Client: How does a nanobody grip a site that mixes nonpolar strand residues with loops rich in glycine, serine and charged groups? It has to cover greasy surface without stranding polar atoms away from water. The target is an alkaline proteinase inhibitor/outer membrane lipoprotein Omp19 domain-containing protein from an Alphaproteobacteria bacterium.

The target sequence is: MRFGTTALLVLLGGGATLAQAPLDLDAVDPAMVADFLGDWTILNADGSKSCKVTLSREPTIGGMVIDIDPDCGKAFPVMNGVASWRLLEDWEIVLADATKKSLIHFTTPDNAYVAEPEMDGITTIVKMGSGLEN

The starting nanobody is: QVQLVESGGGSVQAGGSLRLSCAASGYTSDILTMAWFRQAPGKGDERVAVIIIALGFTNYADSVKGRFTISQDNAKNTVYLQMNSLKPEDTALYYCASLPPGGITDADWNWGQGTQVTVSS

Here is the predicted structure of the unmutated complex.
């Protein structure tokens, strides 16, 4: 049926882009998930502004608990709207608002997180304790 | 608190090179960003180069791109500024600064005392 082929094209064109699904936390090595938990710093492009967040596994509306330093909104106003975080199947970090809408996506194109789109100058997020050796 | 000590300044002829060092001590685990600034006589401060320590990401002022390189030594709590193709207009007091996580304003930086660079024609 030539129309059956057209129906397959309609399925692909149904407005669904290949959005990444949430990571199934029960299906992966728990040590890999645990490496995401704890203190992170959100930064602008030149590192002249930053704010601290803590990522937890405890569930909440829209994902998991994020604790946000009270001054984050001074650095980056969009952070005032963040209510939860999620880990996606491609290990992307998403910060979401109180209605579960994704606000900031951090991808890992070259083993560093990159915000897409950039919101209020936010360009990256970095795990604390991962840089300067002592 | 973090203490910063610069070294490597001096006099050099135009076209020459110098390497500045900034050794960090104290609570160095509380360093997110290191930067080099310079102040020439009669001019305001210019942020010349920046490195985000955890990422190794660097950024440069347009006036020095392609000539200056900021880098870090993983083991020594030290950042460097390699300064090549020096020009008389690079003459300034060079000082390093560090910014902890959560730093937002100029007041949040820790400042070194500086090292003089003089470039003669």
């Amino acid at each position: 049926m030539r129309f059956g082929t057209t129906a397959l094209l309609v399925l692909l064109g149904g407005g669904a882009t290949l959005a990444q699904a949430p990571l199934d936390l029960d299906a992966v090595d728990p040590a890999m998930v645990a490496d995401f938990l704890g203190d992170w710093t959100i930064l602008n492009a030149d590192g002249s502004k930053s704010c601290k967040v803590t990522l937890s596994r405890e569930p909440t509306i829209g994902g998991m608990v994020i604790d946000i330093d009270p001054d984050c909104g001074k650095a980056f106003p969009v952070m005032n709207g963040v209510a939860s975080w999620r880990l996606l199947e491609d290990w992307e970090i998403v910060l979401a608002d109180a209605t579960k809408k994704s606000l900031i996506h951090f991808t890992t194109p070259d083993n560093a997180y990159v915000a897409e789109p950039e919101m209020d100058g936010i360009t990256t997020i970095v795990k604390m304790g991962s840089g300067l050796e002592n | 608190q973090v203490q910063l000590v610069e070294s490597g300044g001096g006099s050099v002829q135009a076209g020459g090179s110098l390497r500045l060092s900034c050794a960090a001590s104290g609570y160095t685990s509380d360093i997110l960003t290191m930067a080099w600034f310079r102040q020439a006589p009669g001019k305001g401060d210019e942020r010349v180069a920046v490195i985000i320590i955890a990422l190794g990401f660097t950024n440069y002022a347009d006036s020095v791109k392609g000539r200056f390189t900021i880098s870090q030594d993983n083991a020594k709590n030290t950042v460097y500024l390699q300064m090549n193709s020096l020009k008389p207009e690079d003459t300034a007091l060079y000082y390093c600064a560090s910014l902890p996580p959560g730093g937002i304003t100029d007041a949040d930086w820790n400042w070194g005392q500086g090292t003089q660079v003089t470039v003669s024609s």

Consultant: All structures and binding outcomes here are computed, not measured. Numbering is sequential along each chain, with no antibody scheme, and residues belong to the binder unless I assign them to the target.

At the start, Leu32 in CDR1 rests on target Thr41 and Leu43, and Leu55 in CDR2 covers target Thr124 and Val126. Gly103 in CDR3 hydrogen-bonds to target Ser50, while framework Arg47 forms a salt bridge with target Asp46.

Client: What do Thr28→Tyr and Val50→Tyr do?

Consultant: Predicted binding is much weaker, so the start remains the running best. Thr28 in CDR1 grazes target Leu132 and Asn134, and Val50 in CDR2 grazes target Asp46. The rings may crowd these loops, but the mutant has no reliable pose to show it.

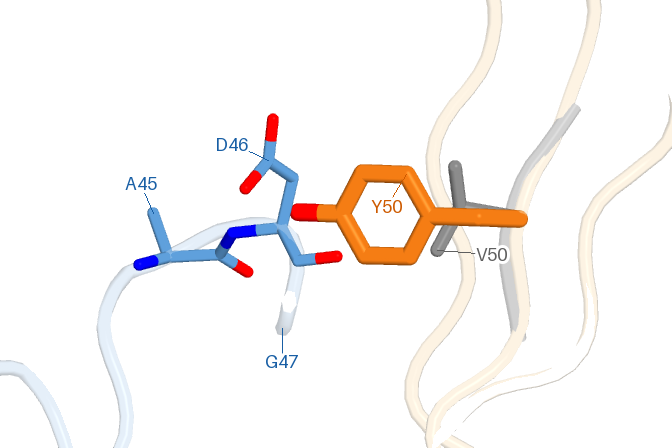
Val50→Tyr is overlaid on the earlier pose near target Ala45, Asp46 and Gly47, with the old side chain gray, the new orange and target residues blue. Each close-up shows one of several predicted models, with close polar atoms joined by dashes; the discussion ignores those that don't recur across predictions.

Client: And Phe57→Trp with Thr105→Asp?

Consultant: This mutant is far superior by the score and becomes the running best. Phe57 in CDR2 has no lasting contact, whereas Trp57 reaches target Ala112 and Thr124. Position 105 in CDR3 makes no steady contact either way. The larger ring plausibly buries more surface, though the two replacements are not separated.

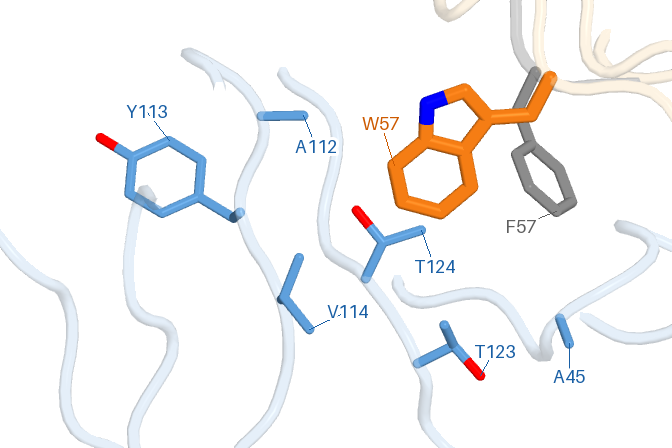
Phe57→Trp is shown with target Ala112, Val114 and Thr124.

Client: What about Ile31→Pro, Ile53→Tyr, Trp57→Tyr and Leu99→Arg?

Consultant: They are predicted to be strongly deleterious. In the running best, Ile53 lies against target Leu132, which Ile31 brushes; Trp57 covers target Ala112 and Thr124, and Leu99 meets target Ser48. The mutant cannot be placed with confidence. Added polarity or proline's backbone constraint could be responsible.

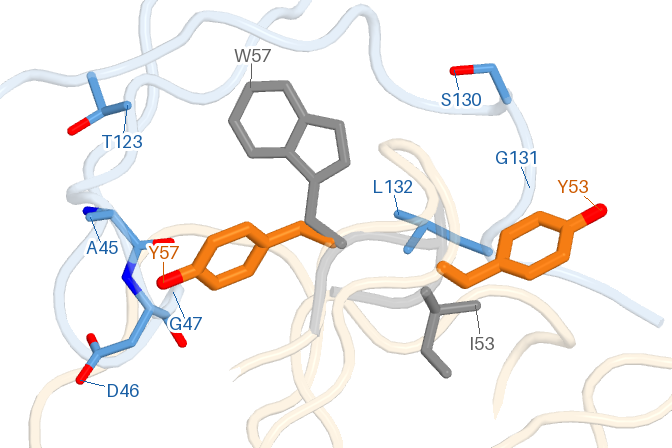
Trp57→Tyr and Ile53→Tyr are overlaid on the earlier pose near target Ala45, Thr123 and Leu132.

Client: How do Thr33→Ile, Ile52→Val and Gly102→Val fare?

Consultant: The mutant is much less likely to bind, by the model, and its pose is uncertain. Thr33 hydrogen-bonds to the backbone of target Gly47, Ile52 contacts target Leu43, Asp46 and Gly47, and the Gly102 backbone bonds to target Ser50. Losing threonine's hydroxyl is one plausible cost.

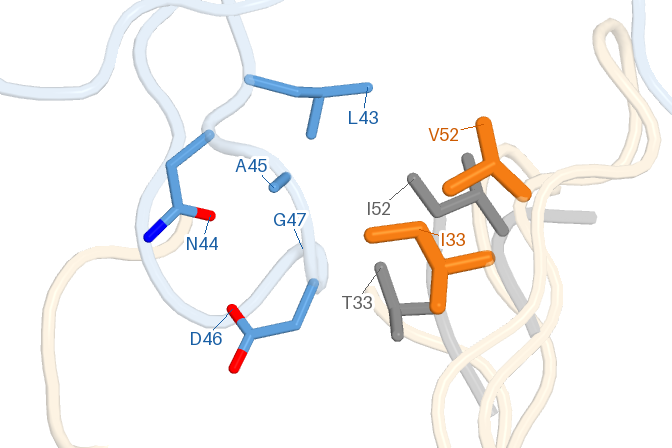
Ile52→Val and Thr33→Ile appear beside target Leu43 through Gly47.

Client: Suppose we take Val50→His, Ile52→Arg, Trp57→Leu and Asn59→Ile.

Consultant: That is far inferior by the score, with no dependable pose. Val50, Ile52 and Asn59 gather around target Asp46, and Asn59 bonds to the backbone of target Ala45. Arginine might seem suited to an acidic loop, but crowding, the lost amide or the lost Trp57 ring could outweigh any attraction.

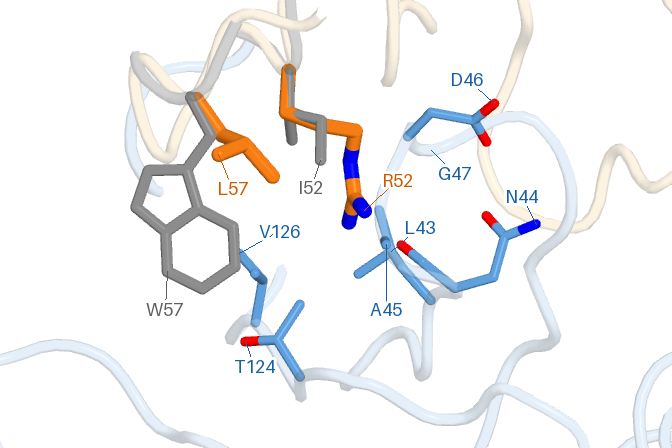
Ile52→Arg and Trp57→Leu are overlaid on the earlier pose near target Asp46, Thr124 and Val126.

Client: What happens with Ile31→Leu and Leu55→Pro?

Consultant: Predicted binding is weaker. Leu31 sits more firmly on target Leu132, and Trp57 adds target Val114 and Thr123. However, Pro55 trades target Thr124 and Val126 for Ala112, and Ile52 loses target Leu43. Leucine's coverage of the strand may matter more than these gains.

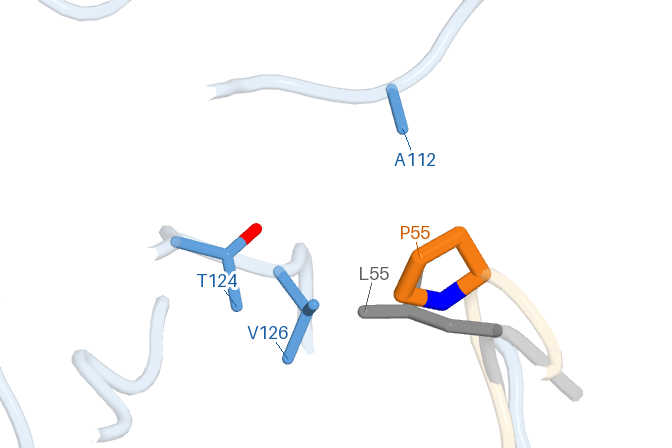
Leu55→Pro is shown with target Ala112, Thr124 and Val126.

Client: And Thr28→Ala, Ile31→Arg, Leu55→Ile and Gly102→Arg?

Consultant: By the score, this mutant is far inferior. Thr28 and Ile31 only skim target Leu132, while Leu55 covers the strand and Gly102 bonds to target Ser50. Bulky cations or altered branching at 55 may fit poorly, but no trustworthy pose identifies the cause.

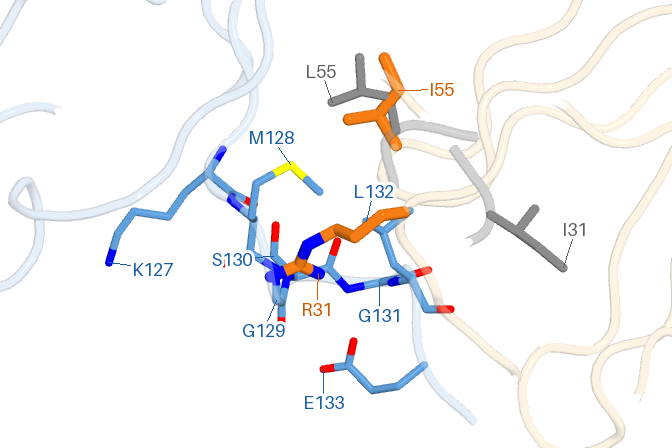
Leu55→Ile and Ile31→Arg are overlaid on the earlier pose near target Lys127 through Glu133.

Client: What about Ile53→Phe with Gly103→Ala?

Consultant: The pair is predicted to be highly deleterious, and its contacts are unresolved. Ile53 ordinarily touches target Leu132, and Gly103 pairs backbone to backbone with target Ser50. Even a methyl group could disturb that close approach, though the phenyl ring may equally be at fault.

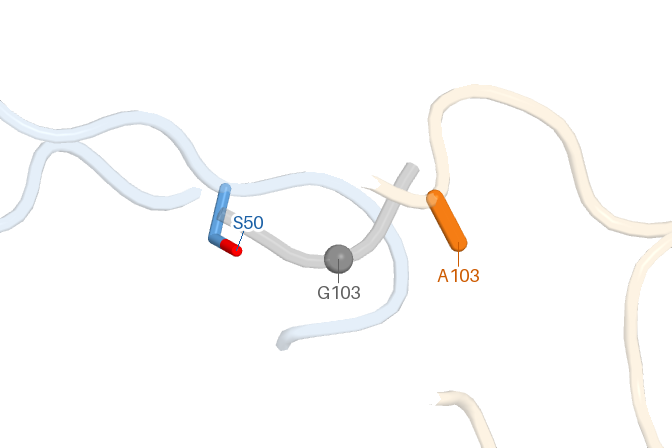
Gly103→Ala is shown beside target Ser50.

Client: How about Trp57→Ile, Pro101→Leu, Gly102→Gln and Ile104→Glu?

Consultant: Binding is much less likely, by the model, and no clear pose emerges. Pro101 lies against target Lys52 and Met128, and Ile104 against the target's helical Lys74 and Ala75. Changing three consecutive CDR3 residues may reshape the loop, while position 57 loses its ring.

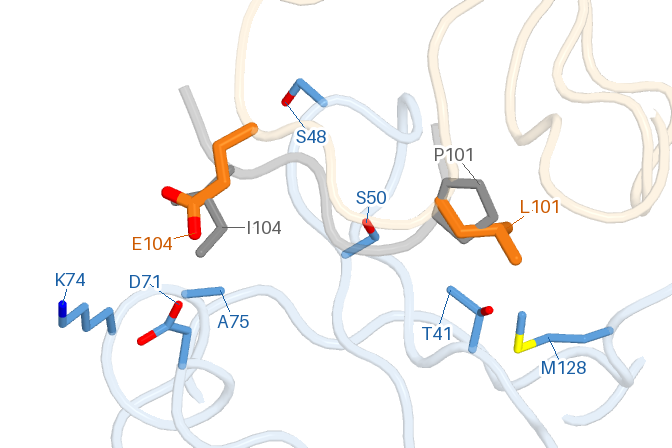
Ile104→Glu and Pro101→Leu appear with target Lys74, Ala75 and Met128.

Client: And Leu32→Phe, Pro101→His and Ile104→Glu?

Consultant: Predicted binding is again far weaker, without a reliable pose. Phenylalanine may overfill Leu32's place on target Thr41 and Leu43, histidine removes proline's rigidity, and glutamate may poorly replace a nonpolar contact with the helix. Both Glu104 mutants fare badly, but neither isolates it.

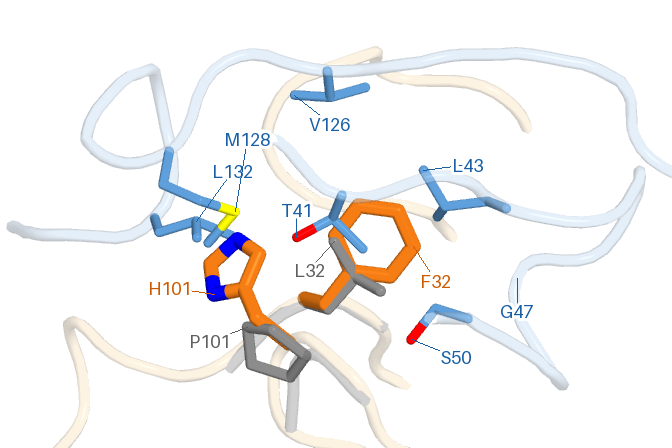
Leu32→Phe and Pro101→His are overlaid on the earlier pose near target Thr41, Leu43 and Met128.

Client: What comes of Ser29→Thr, Ile31→Thr and Leu32→Val?

Consultant: These are predicted to be beneficial, and all join the running best. Val32 keeps target Thr41 and Leu43 and adds Met128, while positions 29 and 31 still only graze the target's tail. Ala54 gains target Val126 and Trp57 gains target Val114, although Ile52 loses target Leu43. The shorter valine may let the surfaces settle together, but the credit belongs to the set.

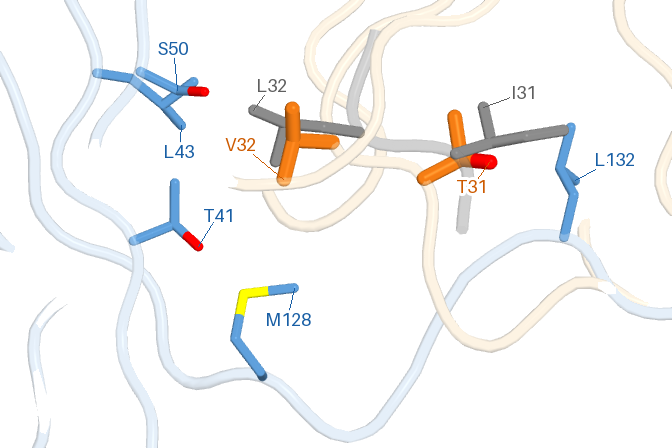
Leu32→Val and Ile31→Thr are shown with target Thr41, Leu43, Met128 and Leu132.

Client: What of Tyr27→Ile with Gly102→Pro?

Consultant: The pair is predicted to be about neutral and is not kept. Ile27 brushes target Asn134 where tyrosine has no steady partner, and Thr28 and Ile53 gain contacts with the target's tail. Pro102 meets target Asp71 but gives up glycine's bond to target Ser50, and Ile104 loses target Ala75. Gains and losses may cancel.

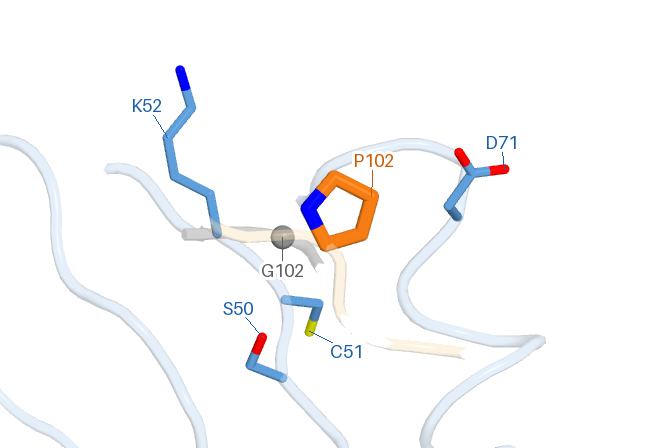
Gly102→Pro appears with target Ser50, Lys52 and Asp71.

Client: And Thr33→Tyr, Leu99→Arg, Gly102→Arg and Gly103→Phe?

Consultant: This mutant is far less likely to bind, by the model, and has no credible placement. The original residues follow target Gly47, Ser48 and Ser50, largely through hydrogen bonds involving backbone. Larger side chains probably obstruct that approach.

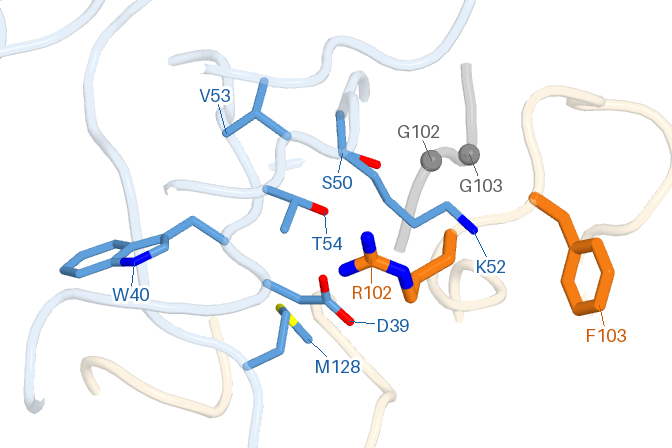
Gly102→Arg and Gly103→Phe are overlaid on the earlier pose near target Ser50, Lys52 and Met128.

Client: How do Gly26→Ala and Pro100→Phe compare?

Consultant: They are far inferior by the score. Position 26 has no steady contact, and position 100 only skims target Ser50, before and after. Gly102 gains a backbone pairing with that serine, but Gly103 loses a bond to it, and Ala54 and Trp57 lose target Val126 and Val114, respectively. Direct contacts explain little, so altered loop shape is a possibility.

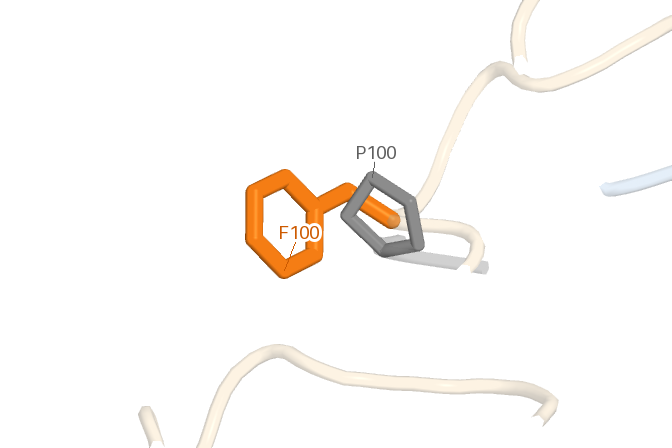
Pro100→Phe is shown with no target residue near enough to draw.

Client: What about Ile52→Pro and Leu99→Val?

Consultant: Predicted binding is much weaker, and the pose is undetermined. Ile52 rests on target Gly47 and Leu99 on target Ser48. Proline may distort CDR2, and valine may fall short of the serine.

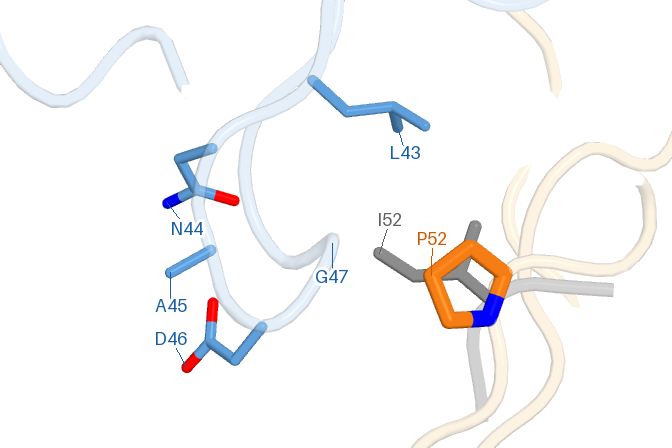
Ile52→Pro appears beside target Leu43 through Gly47.

Client: And Tyr27→Ile, Thr31→Ile, Pro100→Glu and Gly102→Pro?

Consultant: Predicted binding is stronger, making this the running best. Unlike tyrosine, Ile27 lies against target Leu132 and Glu133, and its backbone bonds to target Asn134. Ile31 turns a light touch on target Leu132 into packing and a backbone pairing, while Asp30 engages target Gly129 and Gly131. Pro102 again trades target Ser50 for Asp71, and Glu100 has no steady partner. Pro101 loses target Lys52 and Met128, and Ile104 loses target Ala75.

Since the replacements at 27 and 102 are about neutral as a pair, adding Ile31, Glu100 or both makes the difference, plausibly through a closer hold on the tail.

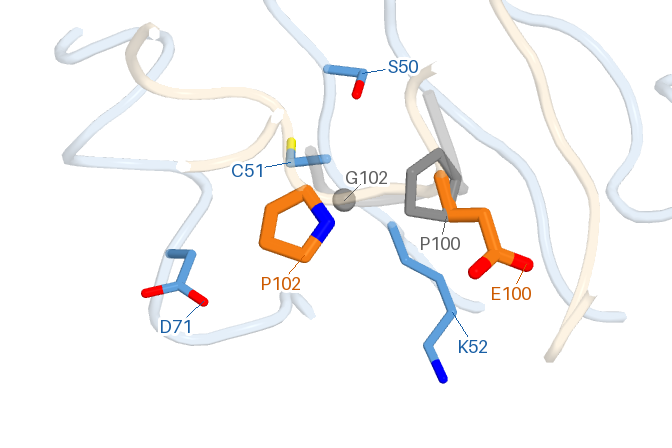
Gly102→Pro and Pro100→Glu are shown with target Ser50, Lys52 and Asp71.

Client: What do Ile27→Tyr, Thr33→Phe, Trp57→Phe and Pro102→Gly do?

Consultant: They are predicted to be strongly deleterious, leaving no convincing pose. They alter the residues holding the target's tail, Gly47, Val114, Thr124 and Asp71. Three restore residues compatible with earlier poses, which casts suspicion on Phe33, bulky and lacking a hydroxyl, without isolating it.

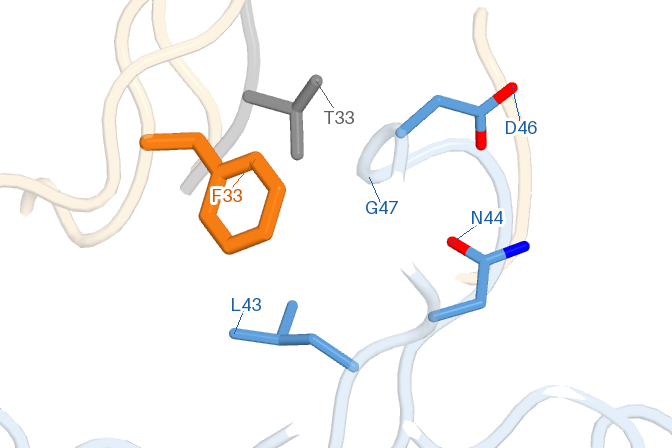
Thr33→Phe appears with target Leu43, Asp46 and Gly47.

Client: Which design is best overall?

Consultant: It carries Tyr27→Ile, Ser29→Thr, Leu32→Val, Phe57→Trp, Pro100→Glu, Gly102→Pro and Thr105→Asp, with Ile31 restored. It is far superior to the start by the score, and its interface is confidently predicted.

Its sequence is: QVQLVESGGGSVQAGGSLRLSCAASGITTDIVTMAWFRQAPGKGDERVAVIIIALGWTNYADSVKGRFTISQDNAKNTVYLQMNSLKPEDTALYYCASLEPPGIDDADWNWGQGTQVTVSS

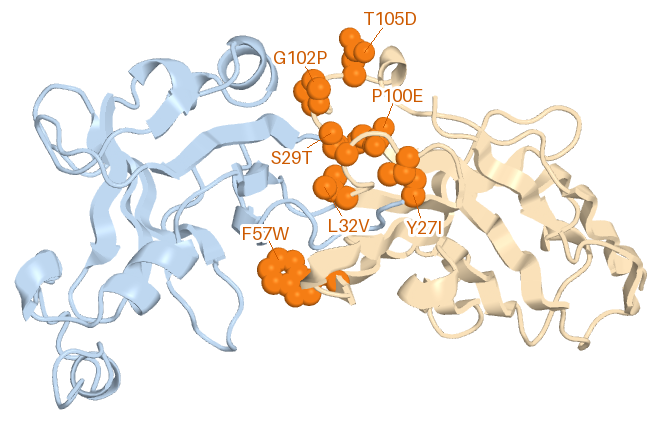
The whole complex shows the target in pale blue and the binder in pale orange, with side chains that differ from the start as orange spheres.

Client: So what does this target want from a binder?

Consultant: The predictions favor nonpolar cover for its strands: compact Val32 on target Thr41 and Leu43, Leu55 on target Thr124 and Val126, and broad Trp57 on target Val114 and Thr124. Along the tail, they favor isoleucines at 27, 31 and 53 around target Leu132, with Asp30 bonding to the nearby backbone.

The target's stretch from Asp46 to Ser50 appears to need a close fit, with Arg47 supplying charge, Thr33 a hydroxyl, Ile52 and Leu99 aliphatic packing, and Gly103 an unobstructed backbone. Pro102 and Ile104 meet the target's helix, although glycine also serves at 102.

The predictions disfavor combinations that put aromatics at 32, 33, 50 or 53, proline at 52 or 55, arginine at 52, 99 or 102, a side chain at 103, or glutamate at 104. Every mutant changes several positions, so each individual preference remains an inference.